Interviewer: The target is a MazG nucleotide pyrophosphohydrolase domain protein: MRIRDFQNWILEKYGQRDNERGTSGTFMWFIEEVGELATALHGDDIDNKHEEFADVFAWLCTLANINGVDLEKAIEKYTVKGVEGFK

The starting binder is a nanobody, numbered sequentially along its chain: QVQLVESGGGLVQAGGSLRLSCVVSGSVPRRYLLGWYRQAPGKQRELVAAISSSGLIAYVDSVKGRFTISKDNAKKTVYLQMNSLKPEDTADYFCNLEQKGSPLTEVWGQGTQVTVSS

The two are predicted to dock like this:
């Protein structure tokens, strides 16, 4: 599954509700999920790590959908255009 | 199960104030987002303010500085203090609780009407 396909799947399933929650509410959930990932990374449970990475990525995709960002195109900053260091 | 009951809506003159209350009954989840949403006639429902279980707070730009969300854990109640009200704030106001899960689950209240006259 491509990143764009997953963004479209999320948009189809959750797009209206995600738009109601908007950027601010969605970002609050994203931050909560980053915290869960931090906890998972401290432990030894690989299944939990997979779950928390998936959750963080899904919320990032939701943020991108709400804000009209195509993540596959966005990563061309690194893969095509070349970026001098991380900024 | 969780139920949400809003109160405090009504008719108020522009520049006035109202305080909305949302009483949460039942088992409150450990990880949640409680939000006030509003829907004016013919418009989509939109988030106005939210408070998370960890205490994060967010507002939509149009109400920032005028509205304040707060909670009283002992009373299981979330408040929206609305000051400097404008006719544009006229809407049905809804309380919503989202609970973390796979998938996210949510509960809505029945709503309370706020009408701001000029």
């Amino acid at each position: 599954m491509r990143i764009r396909d997953f963004q479209n799947w999320i948009l189809e399933k959750y797009g209206q509700r995600d738009n109601e929650r908007g950027t601010s509410g969605t970002f609050m959930w994203f931050i909560e999920e980053v915290g869960e990932l931090a906890t998972a990374l401290h432990g030894d449970d690989i299944d939990n790590k997979h779950e928390e990475f998936a959750d963080v990525f899904a919320w990032l995709c939701t943020l991108a959908n709400i804000n009209g960002v195509d993540l596959e195109k966005a990563i061309e900053k690194y893969t095509v255009k070349g970026v001098e260091g991380f900024k | 199960q969780v139920q949400l009951v809003e109160s405090g809506g009504g008719l108020v003159q522009a520049g006035g104030s109202l305080r909305l209350s949302c009483v949460v009954s039942g088992s409150v989840p450990r990880r949640y987002l409680l939000g006030w949403y509003r829907q004016a006639p013919g418009k989509q429902r939109e988030l106005v303010a939210a408070i998370s279980s960890s205490g994060l707070i967010a507002y939509v730009d149009s109400v920032k500085g005028r509205f304040t969300i707060s909670k009283d854990n002992a009373k299981k109640t979330v408040y929206l203090q609305m000051n400097s009200l404008k006719p544009e704030d006229t809407a049905d106001y809804f309380c919503n609780l989202e609970q973390k899960g796979s998938p996210l689950t949510e509960v809505w209240g029945q709503g309370t009407q706020v009408t701001v006259s000029s």

How does it sit?

Designer: Every structure and outcome here is predicted, with no binding measurements behind it. The nanobody lies against a helical surface. Its CDR1 and CDR2 cover the target's G25, M28 and W29 and reach the acidic E32, E33 and E36. Its CDR3 and framework meet the target's R17, E20 and R21, with CDR3 also touching W29 and W59.

Interviewer: The first trial makes L33E in CDR1, with L56I and I57L in CDR2. L33 rests on the target's G25, M28 and W29, L56 meets I31, and I57 grazes M28. Is predicted binding lost?

Designer: Yes, it declines sharply, and the start remains the incumbent. No reliable pose emerges. Burying a charge against that nonpolar patch is the likeliest cause, though the edits aren't separated.

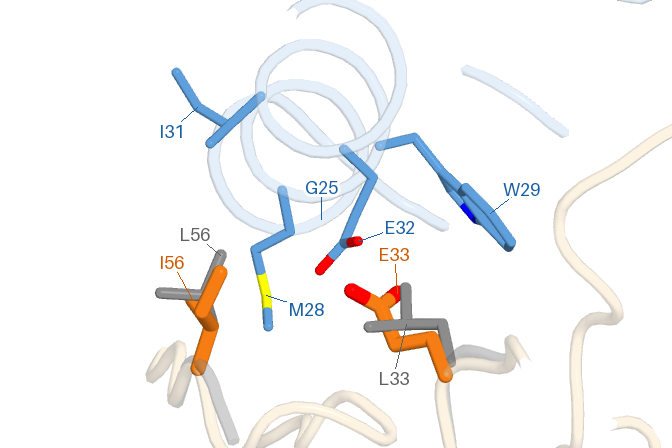
L33E and L56I, overlaid on the earlier pose near target G25, M28, W29, I31 and E32, with old side chains gray, new ones orange and target residues blue. Dashes in these pictures mark polar contacts in a single prediction; only those that persist from model to model count as bonds in the text.

Interviewer: Were the binder to carry L33M and, in CDR3, E106R, how would it fare? L33 covers that patch, and E106 pairs with the target's R17.

Designer: Likely better, and both edits enter the incumbent. M33 covers the same residues, while R106 lies against R17 and forms a salt bridge with the target's E20. Flexible methionine may fit the patch more closely, but either edit could be responsible.

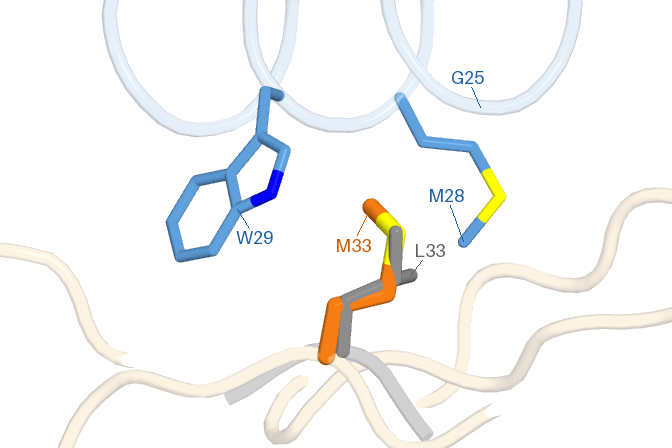
L33M beside target G25, M28 and W29.

Interviewer: Would Y32F and S52P help or hurt? Y32 in CDR1 brushes the target's W29, and S52 in CDR2 hydrogen-bonds to its E32.

Designer: Hurt, by prediction. F32 still only brushes W29. P52 touches M28 but cannot donate a hydrogen bond, and the binder's L56 leaves the target's I31. Proline may distort CDR2, although Y32F could contribute.

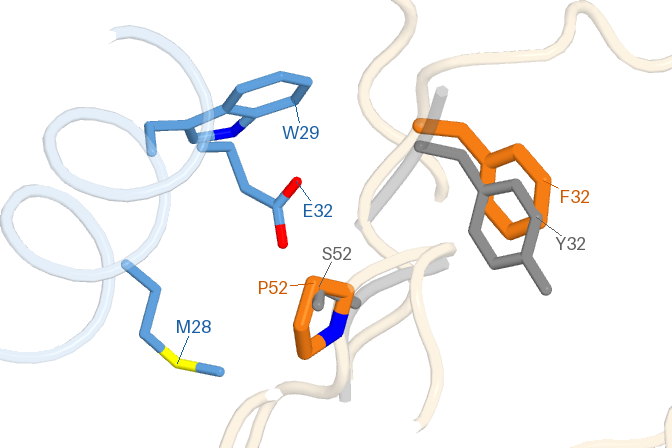
S52P and Y32F near target M28, W29 and E32.

Interviewer: R106E alone undoes an earlier edit, replacing the arginine that bridges to the target's E20. Is this variant a stronger binder?

Designer: No, it is predicted to bind about as well, so R106 stays. Glutamate pairs with the target's R17 again. Either charge finds a partner here, which suggests that L33M supplied the earlier gain.

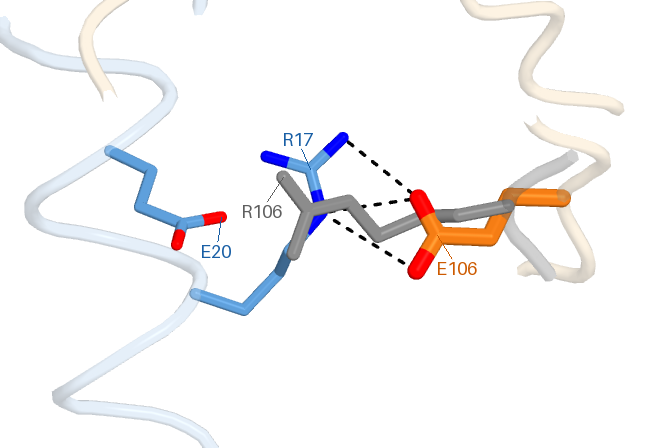
R106E beside target R17 and E20.

Interviewer: Next come P29L and L34F in CDR1 and S102E in CDR3, none at a position in lasting contact with the target. Is binding lost?

Designer: No, the model shows a gain, and all three join the incumbent. The new side chains also stay off the target, and the binder's K100 loses a salt bridge to the target's E52. The contacts don't explain this improvement.

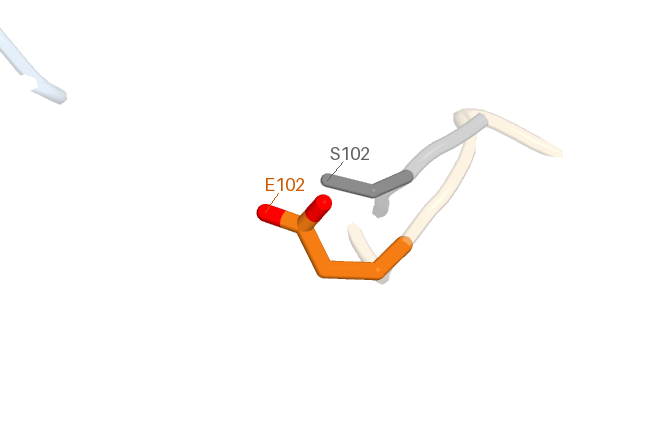
S102E, with no target residue close enough to draw.

Interviewer: How would the binder fare with Y32R, I51Q and L56M? Y32 skims the target's W29, I51 in CDR2 skims M28, and L56 meets I31.

Designer: Likely on par with the incumbent, which stays. R32 and Q51 remain peripheral. M56 spreads across the target's M28, I31 and E32, but the binder's M33 loses G25 and its A50 loses M28, so the changes may cancel.

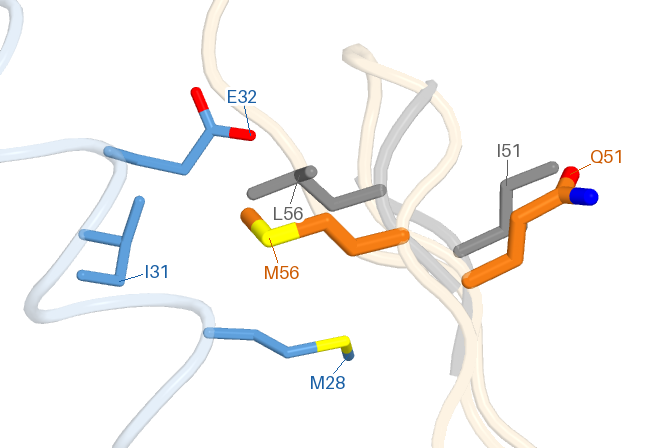
L56M and I51Q near target M28, I31 and E32.

Interviewer: Would L104D and R106I, both in CDR3, help or hurt? L104 nestles against the target's W29 and W59, while R106 touches R17 and bridges to E20.

Designer: They are expected to hurt. D104 loses both tryptophans, and I106 keeps R17 without any salt bridge. Aspartate is a poor substitute for leucine against aromatic rings, though losing the charge at 106 may matter too.

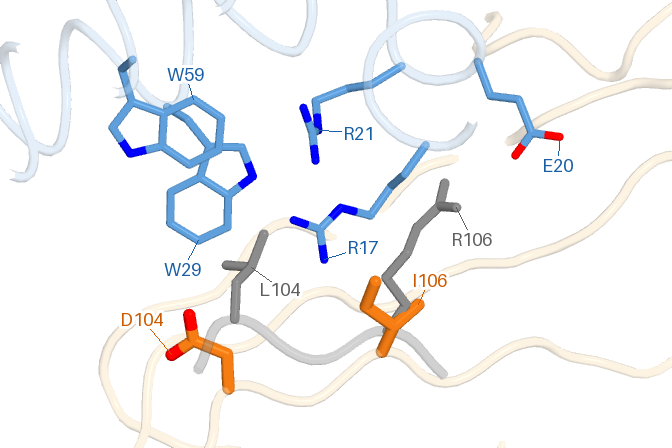
R106I and L104D near target R17, E20, R21, W29 and W59.

Interviewer: Now R31N in CDR1 and A50I in CDR2. R31 forms salt bridges with the target's E33 and E36, and A50 touches M28. Is this a stronger binder?

Designer: No, it is predicted to be far weaker. N31 offers just a hydrogen bond to E36. I50 reaches G25 and M28, while the binder's L47 loses its backbone hydrogen bond to the target's E20. Lost charge and crowding are both plausible causes.

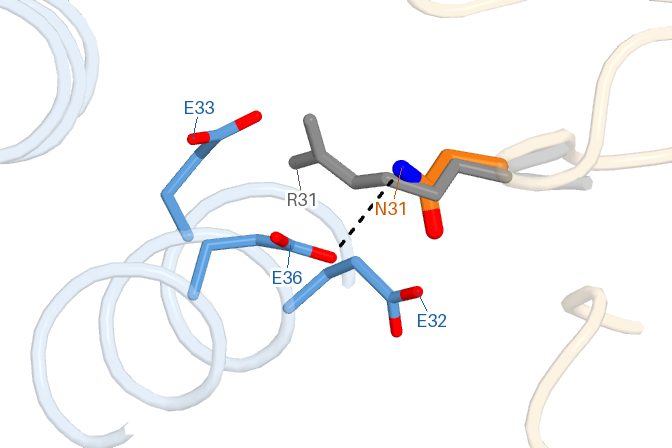
R31N beside target E32, E33 and E36.

Interviewer: Is binding lost with R31K, Y32F and R106Y? R31 pairs with the target's E33 and E36, Y32 grazes W29, and R106 pairs with E20.

Designer: Yes, predicted binding declines. K31 bridges to E32 and E36 but misses E33, F32 stays marginal, and Y106 touches R17 without pairing with E20. Lysine may not match arginine's broad charged tip, but the other edits cloud that reading.

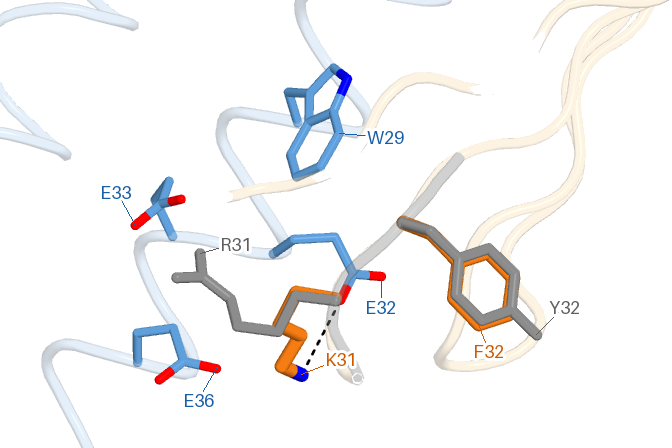
R31K and Y32F near target W29, E32, E33 and E36.

Interviewer: Suppose the binder carries only M33L, restoring leucine where methionine covers the target's G25, M28 and W29. How does it fare?

Designer: Likely worse than the incumbent. Leucine touches the same residues, but the binder's A58 loses the target's S24 and M28. This isolates a preference for methionine, perhaps because its unbranched chain lets neighboring CDR2 settle closer.

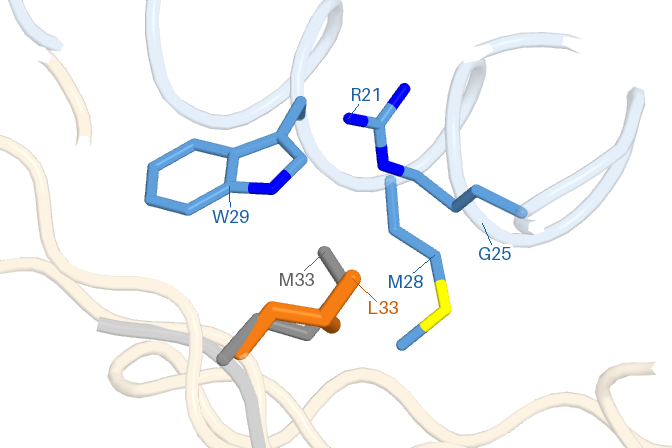
M33L beside target R21, G25, M28 and W29.

Interviewer: Would R31G, L56I and R106M help or hurt? R31 engages the target's E33 and E36, L56 contacts I31, and R106 bridges to E20.

Designer: Hurt, and badly, in the prediction. G31 merely skims W29, and the binder's R30 also loses its salt bridge to E36. I56 touches M28 and I31, and M106 retains only R17. Stripping positive charge from beside the target's glutamates probably outweighs any added packing.

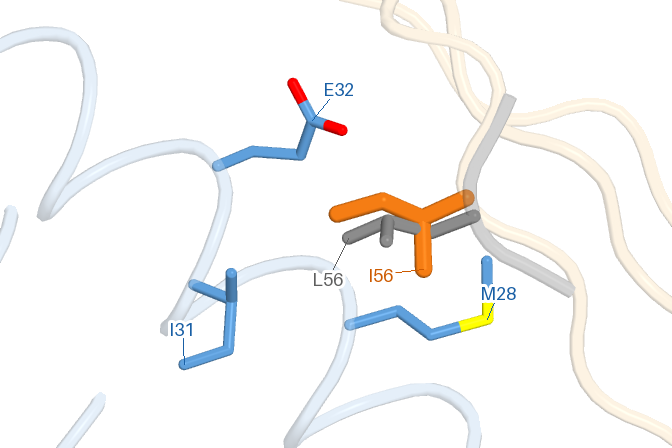
L56I beside target M28, I31 and E32.

Interviewer: P103L changes a CDR3 residue that makes no persistent contact with the target. Is that variant a stronger binder?

Designer: Yes, it is predicted to be stronger and becomes the incumbent. L103 stays off the target too, but the binder's L104 now reaches R17. Its R31 gains a salt bridge to the target's E32, while S52 and S54 lose their hydrogen bonds there. Removing proline may let the loop reseat.

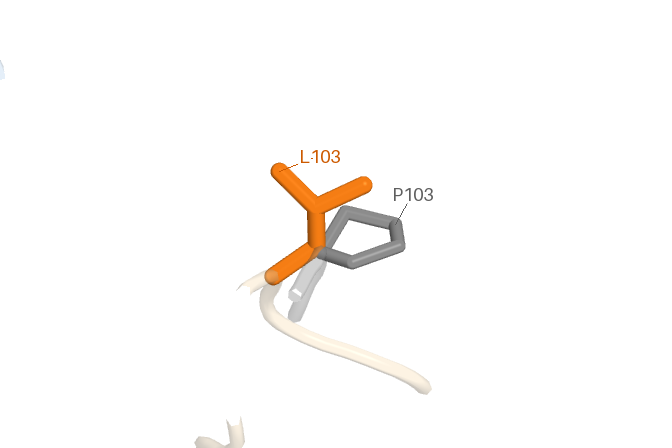
P103L, with no target residue near enough to show.

Interviewer: Is binding lost with R31N and M33Y? R31 now spans the target's E32, E33 and E36, and M33 contacts R21, G25, M28 and W29.

Designer: Yes, the predicted loss is large. N31 only hydrogen-bonds to E36, and Y33 loses G25. The binder's S52 and S54 regain E32, evidently without compensating. The missing charge probably costs, and tyrosine may be too bulky.

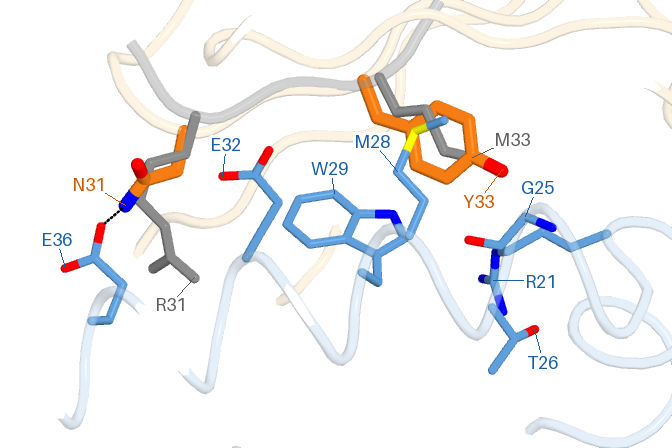
M33Y and R31N near target R21, G25, T26, M28, W29, E32 and E36.

Interviewer: How would R31H, L56M and I57F fare? R31 holds those glutamates, L56 lies against the target's M28 and I31, and I57 grazes M28.

Designer: Likely worse than the incumbent. M56 and F57 keep their predecessors' contacts. H31 hydrogen-bonds to E32 and E36 but forms no salt bridges, and the binder's R30 loses E36. Histidine, shorter and mostly neutral, is the main suspect.

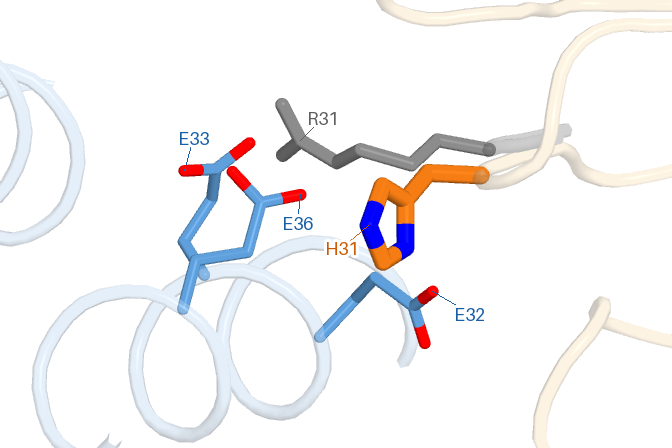
R31H beside target E32, E33 and E36.

Interviewer: Would R31N, Y32P and A50F help or hurt? R31 pairs with the same glutamates, Y32 brushes the target's W29, and A50 touches M28.

Designer: They are predicted to hurt greatly. N31 again keeps just E36, and P32 drifts off the target. F50 contacts R21, G25 and M28, while the binder's M33 loses R21 and G25. The ring seems to compete for methionine's space, on top of the lost charge.

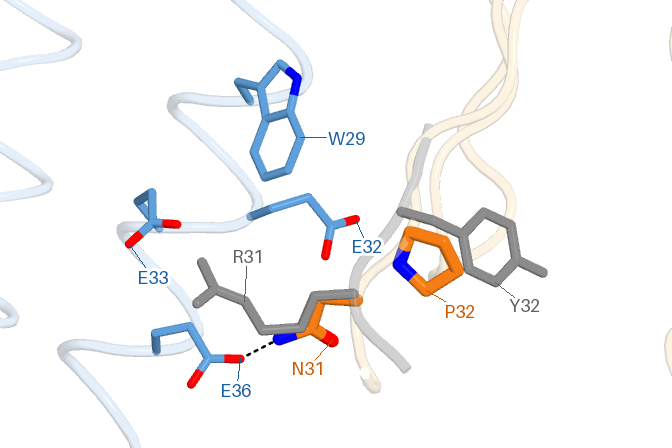
R31N and Y32P near target W29, E32, E33 and E36.

Interviewer: Take I51F and Y59F in CDR2, with K100Y in CDR3. I51 skims the target's M28, Y59 skims S24, and K100 lies along W29 while bridging to E33 and D55. Is this a stronger binder?

Designer: No, modelled binding is weaker. Both phenylalanines stay peripheral. Y100 contacts W29 and W59 but gives up the salt bridges, which aromatic packing probably fails to replace.

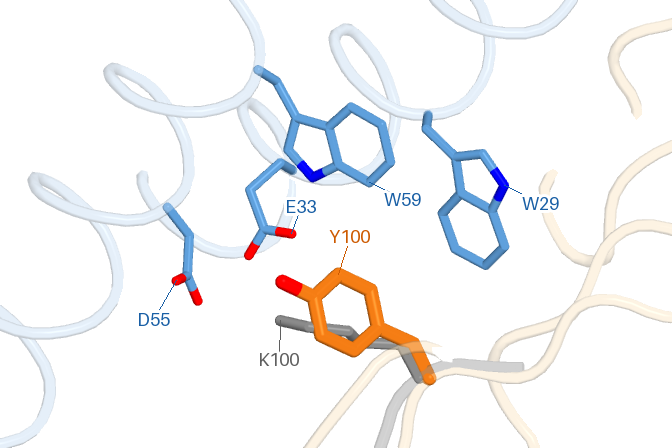
K100Y beside target W29, E33, D55 and W59.

Interviewer: Which design is best overall?

Designer: The incumbent carrying P29L, L33M, L34F, S102E, P103L and E106R. It is predicted to bind far better than the start, with a confidently modelled interface.

Its sequence is: QVQLVESGGGLVQAGGSLRLSCVVSGSVLRRYMFGWYRQAPGKQRELVAAISSSGLIAYVDSVKGRFTISKDNAKKTVYLQMNSLKPEDTADYFCNLEQKGELLTRVWGQGTQVTVSS

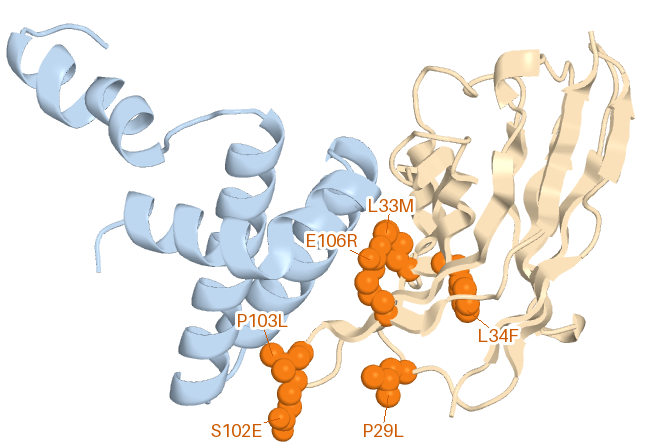
The final complex, with the target pale blue, the binder pale orange and side chains that differ from the start as orange spheres.

Interviewer: What does this target want from a binder?

Designer: The predictions favor a nonpolar center bordered by matched charges. At the center, binder position 33 prefers methionine to leucine over the target's G25, M28 and W29, with small A50 beside it and L104 against W29 and W59. At the border, they favor R31 facing the target's E32, E33 and E36, and K100 reaching E33 and D55. Position 106 accepts arginine or glutamate, and the binder's Y37, R45, L47 and E98 hold the target's E20 and R21. Away from the contacts, leucine beats proline at 103.

The predictions discourage replacing R31 or K100, placing acids at 33 or 104, adding bulk at 50, and leaving 106 uncharged. Those warnings are inferences, since each such edit comes in company with others.